Biochemist: The target is a DUF234 domain-containing protein from Phytoactinopolyspora halotolerans.

Target sequence: MLIRRIQRSWESWRGRAIEPVVRDAVLRIAPELGWPDVEQVGGWWNRQNNPEVDLIGADRPEVARRVVFAGSIKWHETKRFDDHDHHMLVREATAVPGFDENTDLVAVSRGGFAPSLPVRQIGPTDLVEAWQQ

Starting minibinder: SKESLEEKFNNFLFKRLKKSAIDWLQDVKDEVKKEIRERKKQGESKESLFELVEEVIDLLKSMVKAFFGDPALLLNDFLDDMKLSLEEVVLQ

Computed backbone of the complex, before any changes:
Amino acid sequence: MLIRRIQRSWESWRGRAIEPVVRDAVLRIAPELGWPDVEQVGGWWNRQNNPEVDLIGADRPEVARRVVFAGSIKWHETKRFDDHDHHMLVREATAVPGFDENTDLVAVSRGGFAPSLPVRQIGPTDLVEAWQQ
Amino acid sequence: SKESLEEKFNNFLFKRLKKSAIDWLQDVKDEVKKEIRERKKQGESKESLFELVEEVIDLLKSMVKAFFGDPALLLNDFLDDMKLSLEEVVLQ
Repeated sequence: MLIRRIQRSWESWRGRAIEPVVRDAVLRIAPELGWPDVEQVGGWWNRQNNPEVDLIGADRPEVARRVVFAGSIKWHETKRFDDHDHHMLVREATAVPGFDENTDLVAVSRGGFAPSLPVRQIGPTDLVEAWQQ
Repeated sequence: SKESLEEKFNNFLFKRLKKSAIDWLQDVKDEVKKEIRERKKQGESKESLFELVEEVIDLLKSMVKAFFGDPALLLNDFLDDMKLSLEEVVLQ
């Protein structure tokens, strides 16, 4: 009971803690990744707080006219970003206002990626390099 | 190399999140103190409660090590102090 509460609390803390770190890094490297018009990287929640999208690259800071990219962060030490994660990202991203056929899909993962995912893949190496510029 | 970049990433992550992690650990300490006090009221033995404290501290060390890598060792003093604080509650 106590041990399971601690483990769930850790998972919640870990998920919230990593998001600002990743969003800041992705904003820094956005021009090098081909997104020179991204002004802000944030998250998105619908009015019912469902679904959630972890990464939104917007062309404007307050009111996005266009969503440049939409993405998901999976920060498991060894678990890969997989086909299920990709399916969920597609479903969630298409609900975001400003998403269109030109919006890129992005996956950020610590534990790597399943083969042949049709998304831009960002790993720990990319994040470290964002800060060493 | 890959190992060099992983070490740099771990150090970067630790610098950014150390304070938040310590705040979380303090919340856990408070929750564990409450659990110890409740179990004492229910008659649980000191031996059983010391085993609980050991299990919690080992878990926390394992989780921060997995997340931060080698920089997590810098949290060991905090976690050792936490262990002592929890053991004091067991003995009260």

Structural biologist: All structures and binding effects here are computed, not measured.

Biochemist: What does the binder mutation E55G do in the first trial?

Structural biologist: Predicted binding is essentially unchanged, so the starting design remains the current lead. Glu55 rests against target Ile3, while glycine makes no lasting contact, suggesting that this interaction contributes little.

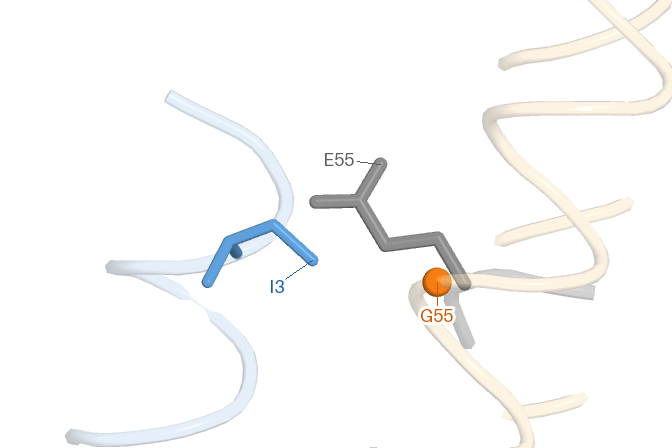
E55G beside target Ile3, with the old side chain gray, the new one orange and target residues blue. These views use one predicted model apiece and draw its polar contacts as dashes; the text goes by what most predictions agree on, which may be fewer bonds.

Biochemist: And W24Y, in the first helix?

Structural biologist: Predicted affinity holds about steady, and Trp24 stays. Both rings lie against target Ser9, Trp10 and Trp13 and hydrogen-bond to Ser9. Tyrosine trades packing against target Ile6 for hydrogen bonds to the backbone of Ile6 and Trp10, apparently an even exchange.

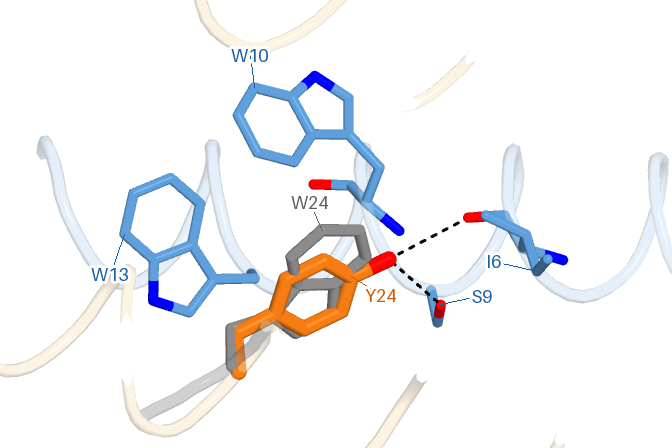
W24Y with target Ile6, Ser9, Trp10 and Trp13.

Biochemist: What about F12I?

Structural biologist: Predicted affinity rises, making this the current lead. Phe12 touches target Val21 and Trp131, whereas isoleucine keeps only Trp131. Binder Phe9 now reaches Trp131 too, so the smaller side chain may let its neighbor settle in, although binder Arg16 comes near the like-charged target Arg28.

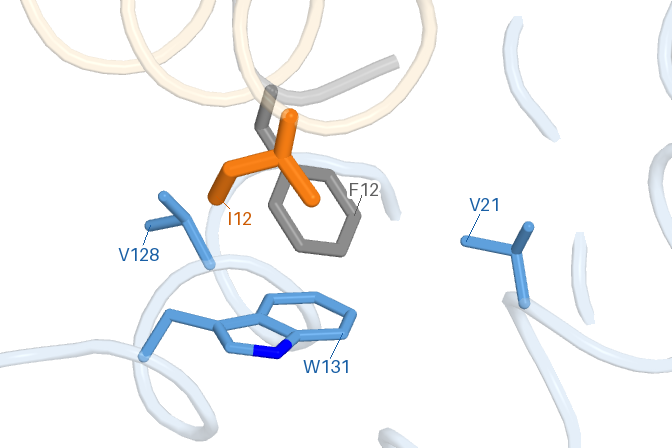
F12I with target Val21, Val128 and Trp131.

Biochemist: How do L17N and A21L fare together?

Structural biologist: Predicted binding is greatly reduced, and both are dropped. The binder sits differently: Leu17 covers target Ala17 and Val21, but asparagine only grazes target Asp24, Leu27 and Val41. Leucine at 21 keeps alanine's contact with target Trp13 and adds Trp131. Losing a hydrophobic anchor at 17 is a plausible cause, though neither mutation is isolated.

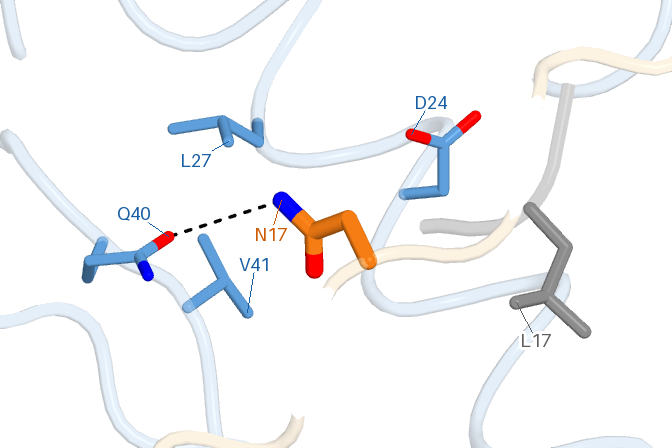
L17N with target Asp24, Leu27, Gln40 and Val41, the old binder overlaid on the new pose.

Biochemist: And L59V with A66Y, in the second helix?

Structural biologist: Predicted affinity falls, so the current lead stands. Leu59 spans target Ile3, Ile6 and Gln7, while the shorter valine reaches only Ile3. Tyr66 meets target Glu77, as alanine does. Binder Met63 picks up target Gln7, but binder Leu13 loses target Val21. Thinner hydrophobic packing may be responsible, or tyrosine's bulk.

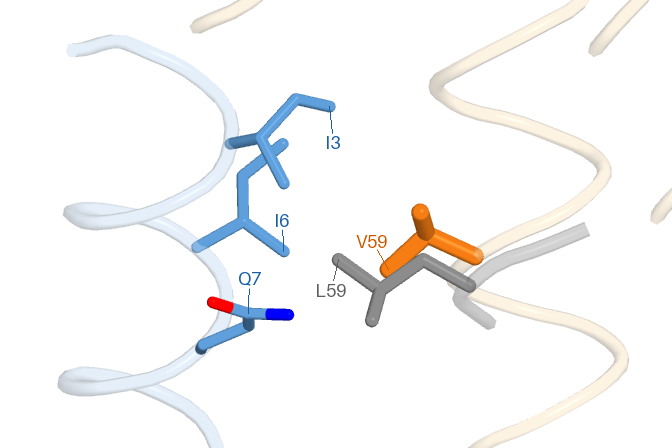
L59V with target Ile3, Ile6 and Gln7.

Biochemist: What happens with L13E and V56A?

Structural biologist: Predicted affinity falls sharply, and neither is kept. Leu13 sits against target Ile18 and Val21; glutamate loses Ile18 and brings its negative charge near target Asp24. Alanine at 56 barely reaches target Ile6, which valine covers. Repulsion and lost packing could both contribute.

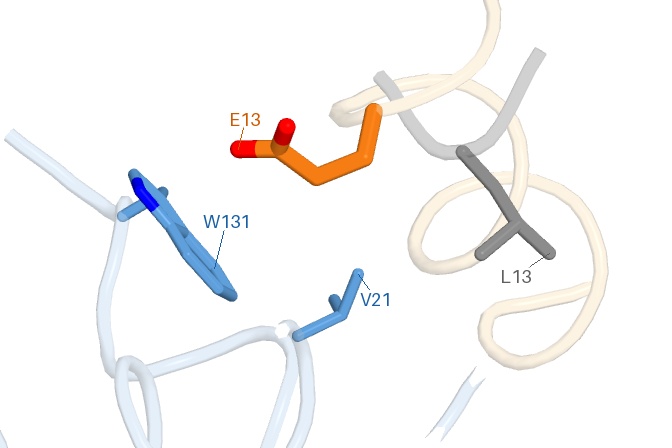
L13E with target Val21 and Trp131, the old binder overlaid on the new pose.

Biochemist: How about L17Y with M63Y?

Structural biologist: The pair greatly reduces predicted binding and is discarded. Tyr17 keeps leucine's partners, adding target Trp13 and a hydrogen bond to the backbone of target Ala17. Tyr63 keeps target Trp10 and adds Gln7. However, binder Arg16 loses target Val21 and its salt bridge to Asp24, so the added bulk may displace useful interactions.

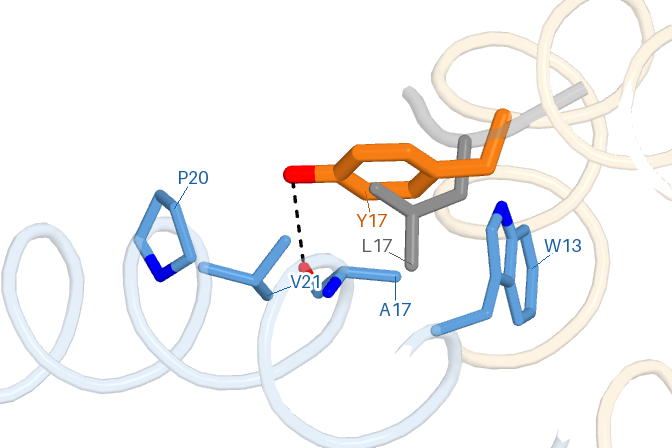
L17Y with target Trp13, Ala17, Pro20 and Val21.

Biochemist: And L17W with E35R?

Structural biologist: Predicted binding is again much reduced, leaving the current lead in place. Trp17 makes the same contacts as tyrosine, and binder Arg16 again loses target Val21. Arg35 still touches target Leu2 but forfeits glutamate's salt bridge to target Arg5. Crowding at 17 and the charge reversal are both plausible causes.

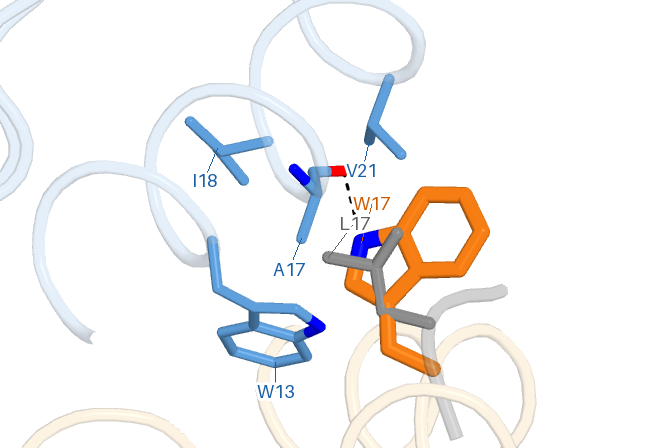
L17W with target Trp13, Ala17, Ile18 and Val21.

Biochemist: What do V56Q and F67V do?

Structural biologist: Predicted affinity falls steeply, so both are rejected. Phe67 nestles among target Trp10, Trp13, Arg14 and Trp75; valine keeps only Trp10 and the backbone hydrogen bond to target Arg110. Position 56 shifts from target Ile6 to Leu2, and binder Glu55 and Leu59 lose target Ile3. New contacts, including binder Phe68 against target Trp13, apparently cannot offset the combined losses.

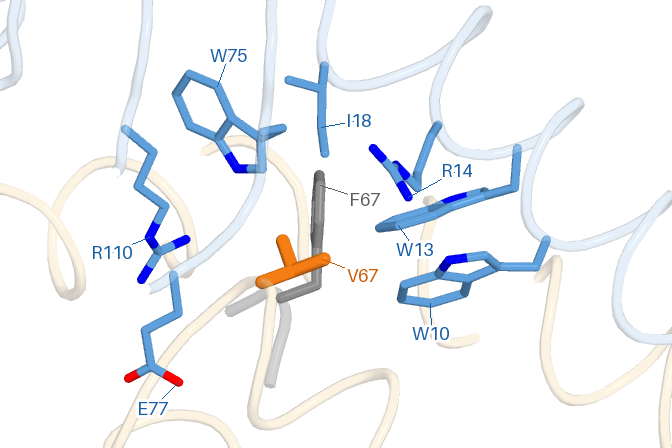
F67V with target Trp10, Trp13, Arg14, Ile18, Trp75, Glu77 and Arg110.

Biochemist: What about M63L?

Structural biologist: Predicted binding is about the same, and Met63 stays. Either side chain lies against target Trp10, so leucine seems an equivalent hydrophobic partner.

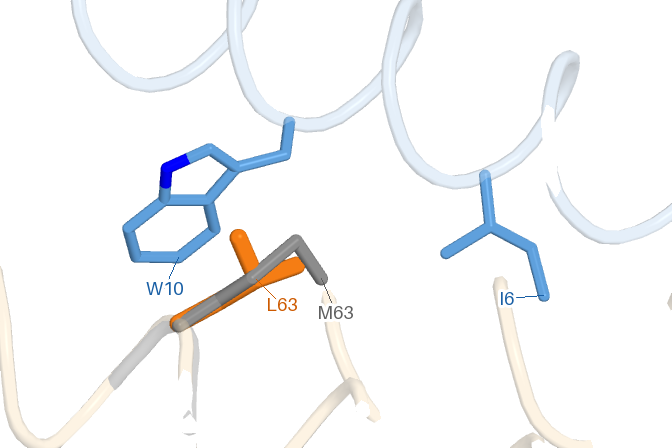
M63L with target Ile6 and Trp10.

Biochemist: And I12F with A66S?

Structural biologist: Predicted binding is reduced, so Ile12 and Ala66 remain. Phe12 regains target Val21 while binder Arg16 loses it, and Ser66 hydrogen-bonds to target Glu77 where alanine simply touches it. Undoing the earlier F12I gain could explain the decline, leaving serine's effect uncertain.

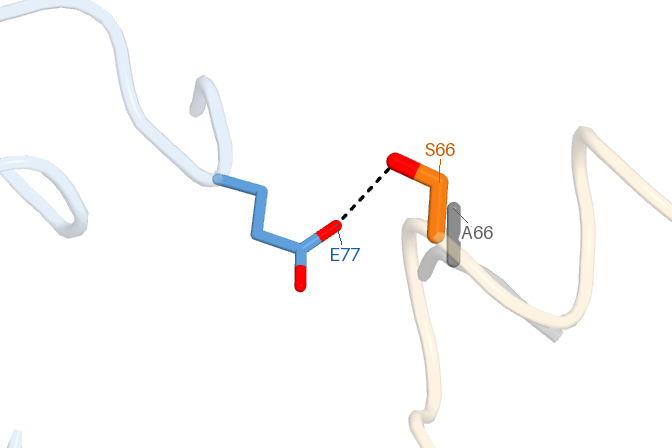
A66S with target Glu77.

Biochemist: How does L60W fare?

Structural biologist: Predicted affinity hardly moves, and Leu60 stays. Both side chains only skim target Ile6, so the larger ring seems to add no useful interface.

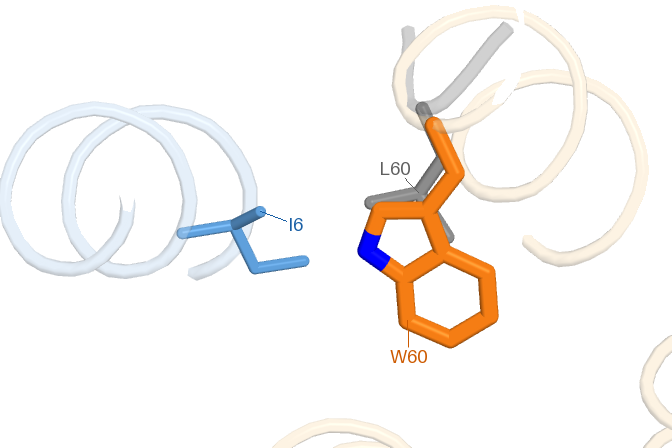
L60W with target Ile6.

Biochemist: And A21V?

Structural biologist: Predicted binding is effectively unchanged, so alanine remains. Both residues touch target Trp13. Binder Phe68 gains that tryptophan while binder Leu13 loses target Val21, shifts that may cancel.

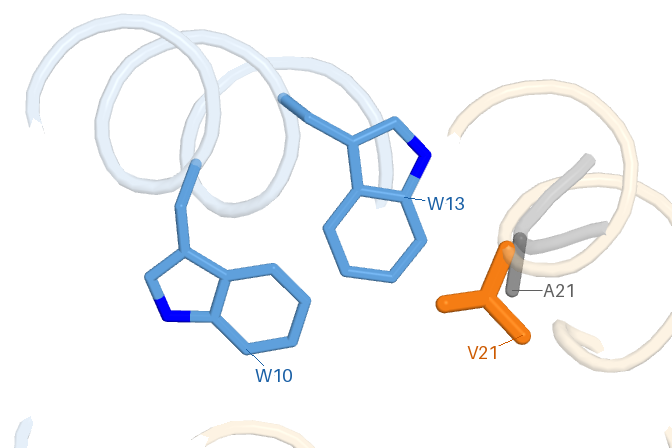
A21V with target Trp10 and Trp13.

Biochemist: What comes of V64P?

Structural biologist: Predicted affinity stays level, and the mutation is not kept. Proline preserves valine's contact with target Trp10. Elsewhere, binder Phe9 trades target Leu127 for Arg110, among other shifts. Proline often disrupts helices, and the contacts don't clearly explain its tolerance here.

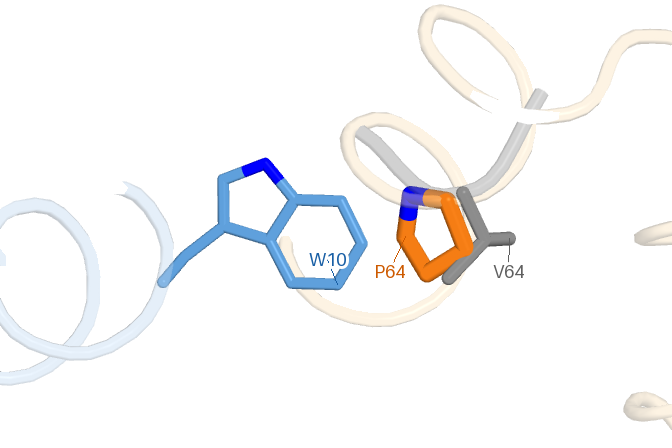
V64P with target Trp10.

Biochemist: How about S20E with M63Q?

Structural biologist: Predicted binding is improved, and both join F12I in the current lead. Glu20 loses serine's hydrogen bond to target Trp13 and only brushes it, while Gln63 lies against target Trp10 as methionine does. Binder Glu6 gains contact with target Pro124, and binder Arg16 adds packing against target Asp24. Those indirect changes may help, but the local contacts don't explain the gain, and neither mutation can take sole credit.

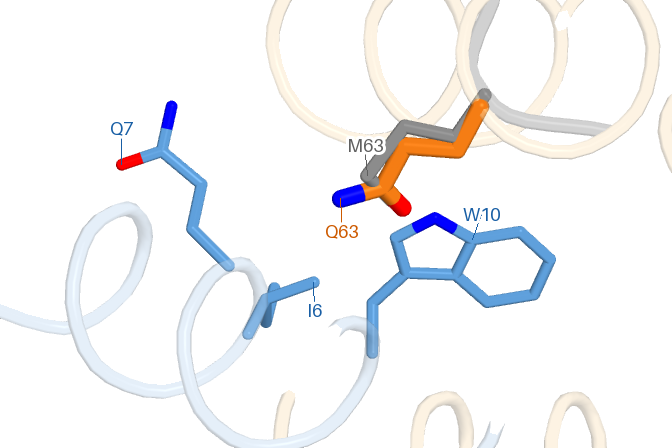
M63Q with target Ile6, Gln7 and Trp10.

Biochemist: And L5Q with E20K?

Structural biologist: There is no appreciable change in predicted binding, so the current lead stands. Gln5 keeps leucine's contacts with target Thr125 and Val128 and adds a hydrogen bond to Gln132. Lys20, like glutamate, scarcely meets target Trp13, suggesting that the sign of this charge matters little.

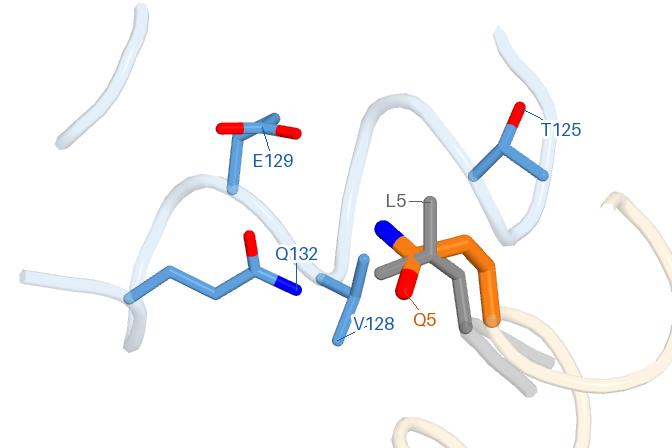
L5Q with target Thr125, Val128, Glu129 and Gln132.

Biochemist: What about E6L with V32Y?

Structural biologist: Predicted affinity is similar, and neither is adopted. Leu6 touches target Pro124 as glutamate does. Tyr32 keeps valine's contact with target Leu2, hydrogen-bonds to its backbone and reaches target Ile6, with no evident net benefit.

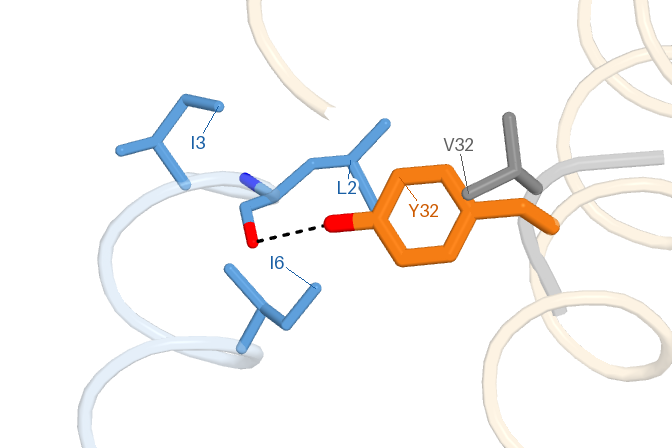
V32Y with target Leu2, Ile3 and Ile6.

Biochemist: And A66G?

Structural biologist: It leaves predicted binding about unchanged, and Ala66 stays. Glycine loses alanine's packing against target Glu77 but keeps the backbone hydrogen bond to target Arg110. Binder Phe67 gains a backbone hydrogen bond to Glu77, which may compensate.

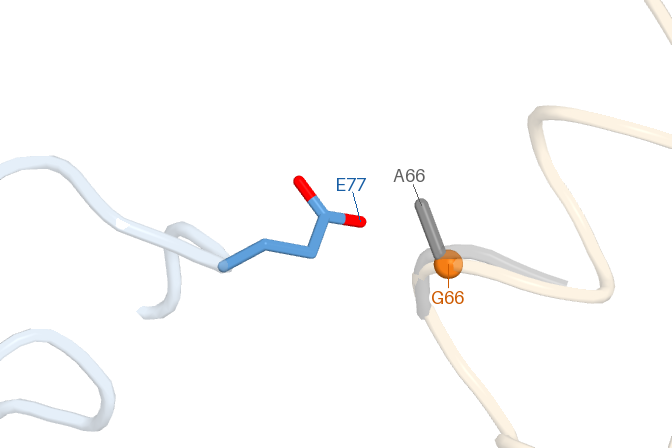
A66G with target Glu77.

Biochemist: Which design is best overall?

Structural biologist: The one carrying F12I, S20E and M63Q, whose predicted binding is greatly improved over the start, with a confidently modelled interface.

Final sequence: SKESLEEKFNNILFKRLKKEAIDWLQDVKDEVKKEIRERKKQGESKESLFELVEEVIDLLKSQVKAFFGDPALLLNDFLDDMKLSLEEVVLQ

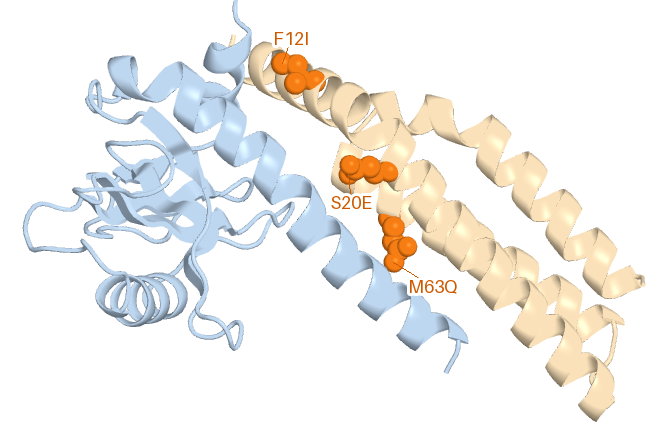
The final complex, with the target pale blue, the binder pale orange and side chains that differ from the start as orange spheres.

Biochemist: What does this target want from a binder?

Structural biologist: The predictions favor a largely hydrophobic face across two helices. On the first, aromatic Phe9 and compact Ile12 meet target Trp131, Leu13 and Leu17 cover the patch around target Val21, and tryptophan or tyrosine at 24 lies against target Trp10 and Trp13. Binder Arg16 and Glu35 supply opposite charges for target Asp24 and Arg5. On the second helix, aliphatic Val56 and Leu59 cover target Ile6, while Phe67 fills a tryptophan-rich pocket. Glu20 and Gln63 are favored as a pair, and binder positions 55, 60 and 64 tolerate the mutations tried.

The predictions argue against asparagine or large aromatics at binder position 17, negative charge at 13, positive charge at 35, smaller or polar residues at 56, and shorter side chains at 59 or 67. Each warning comes from paired mutations, so the individual causes remain inferences.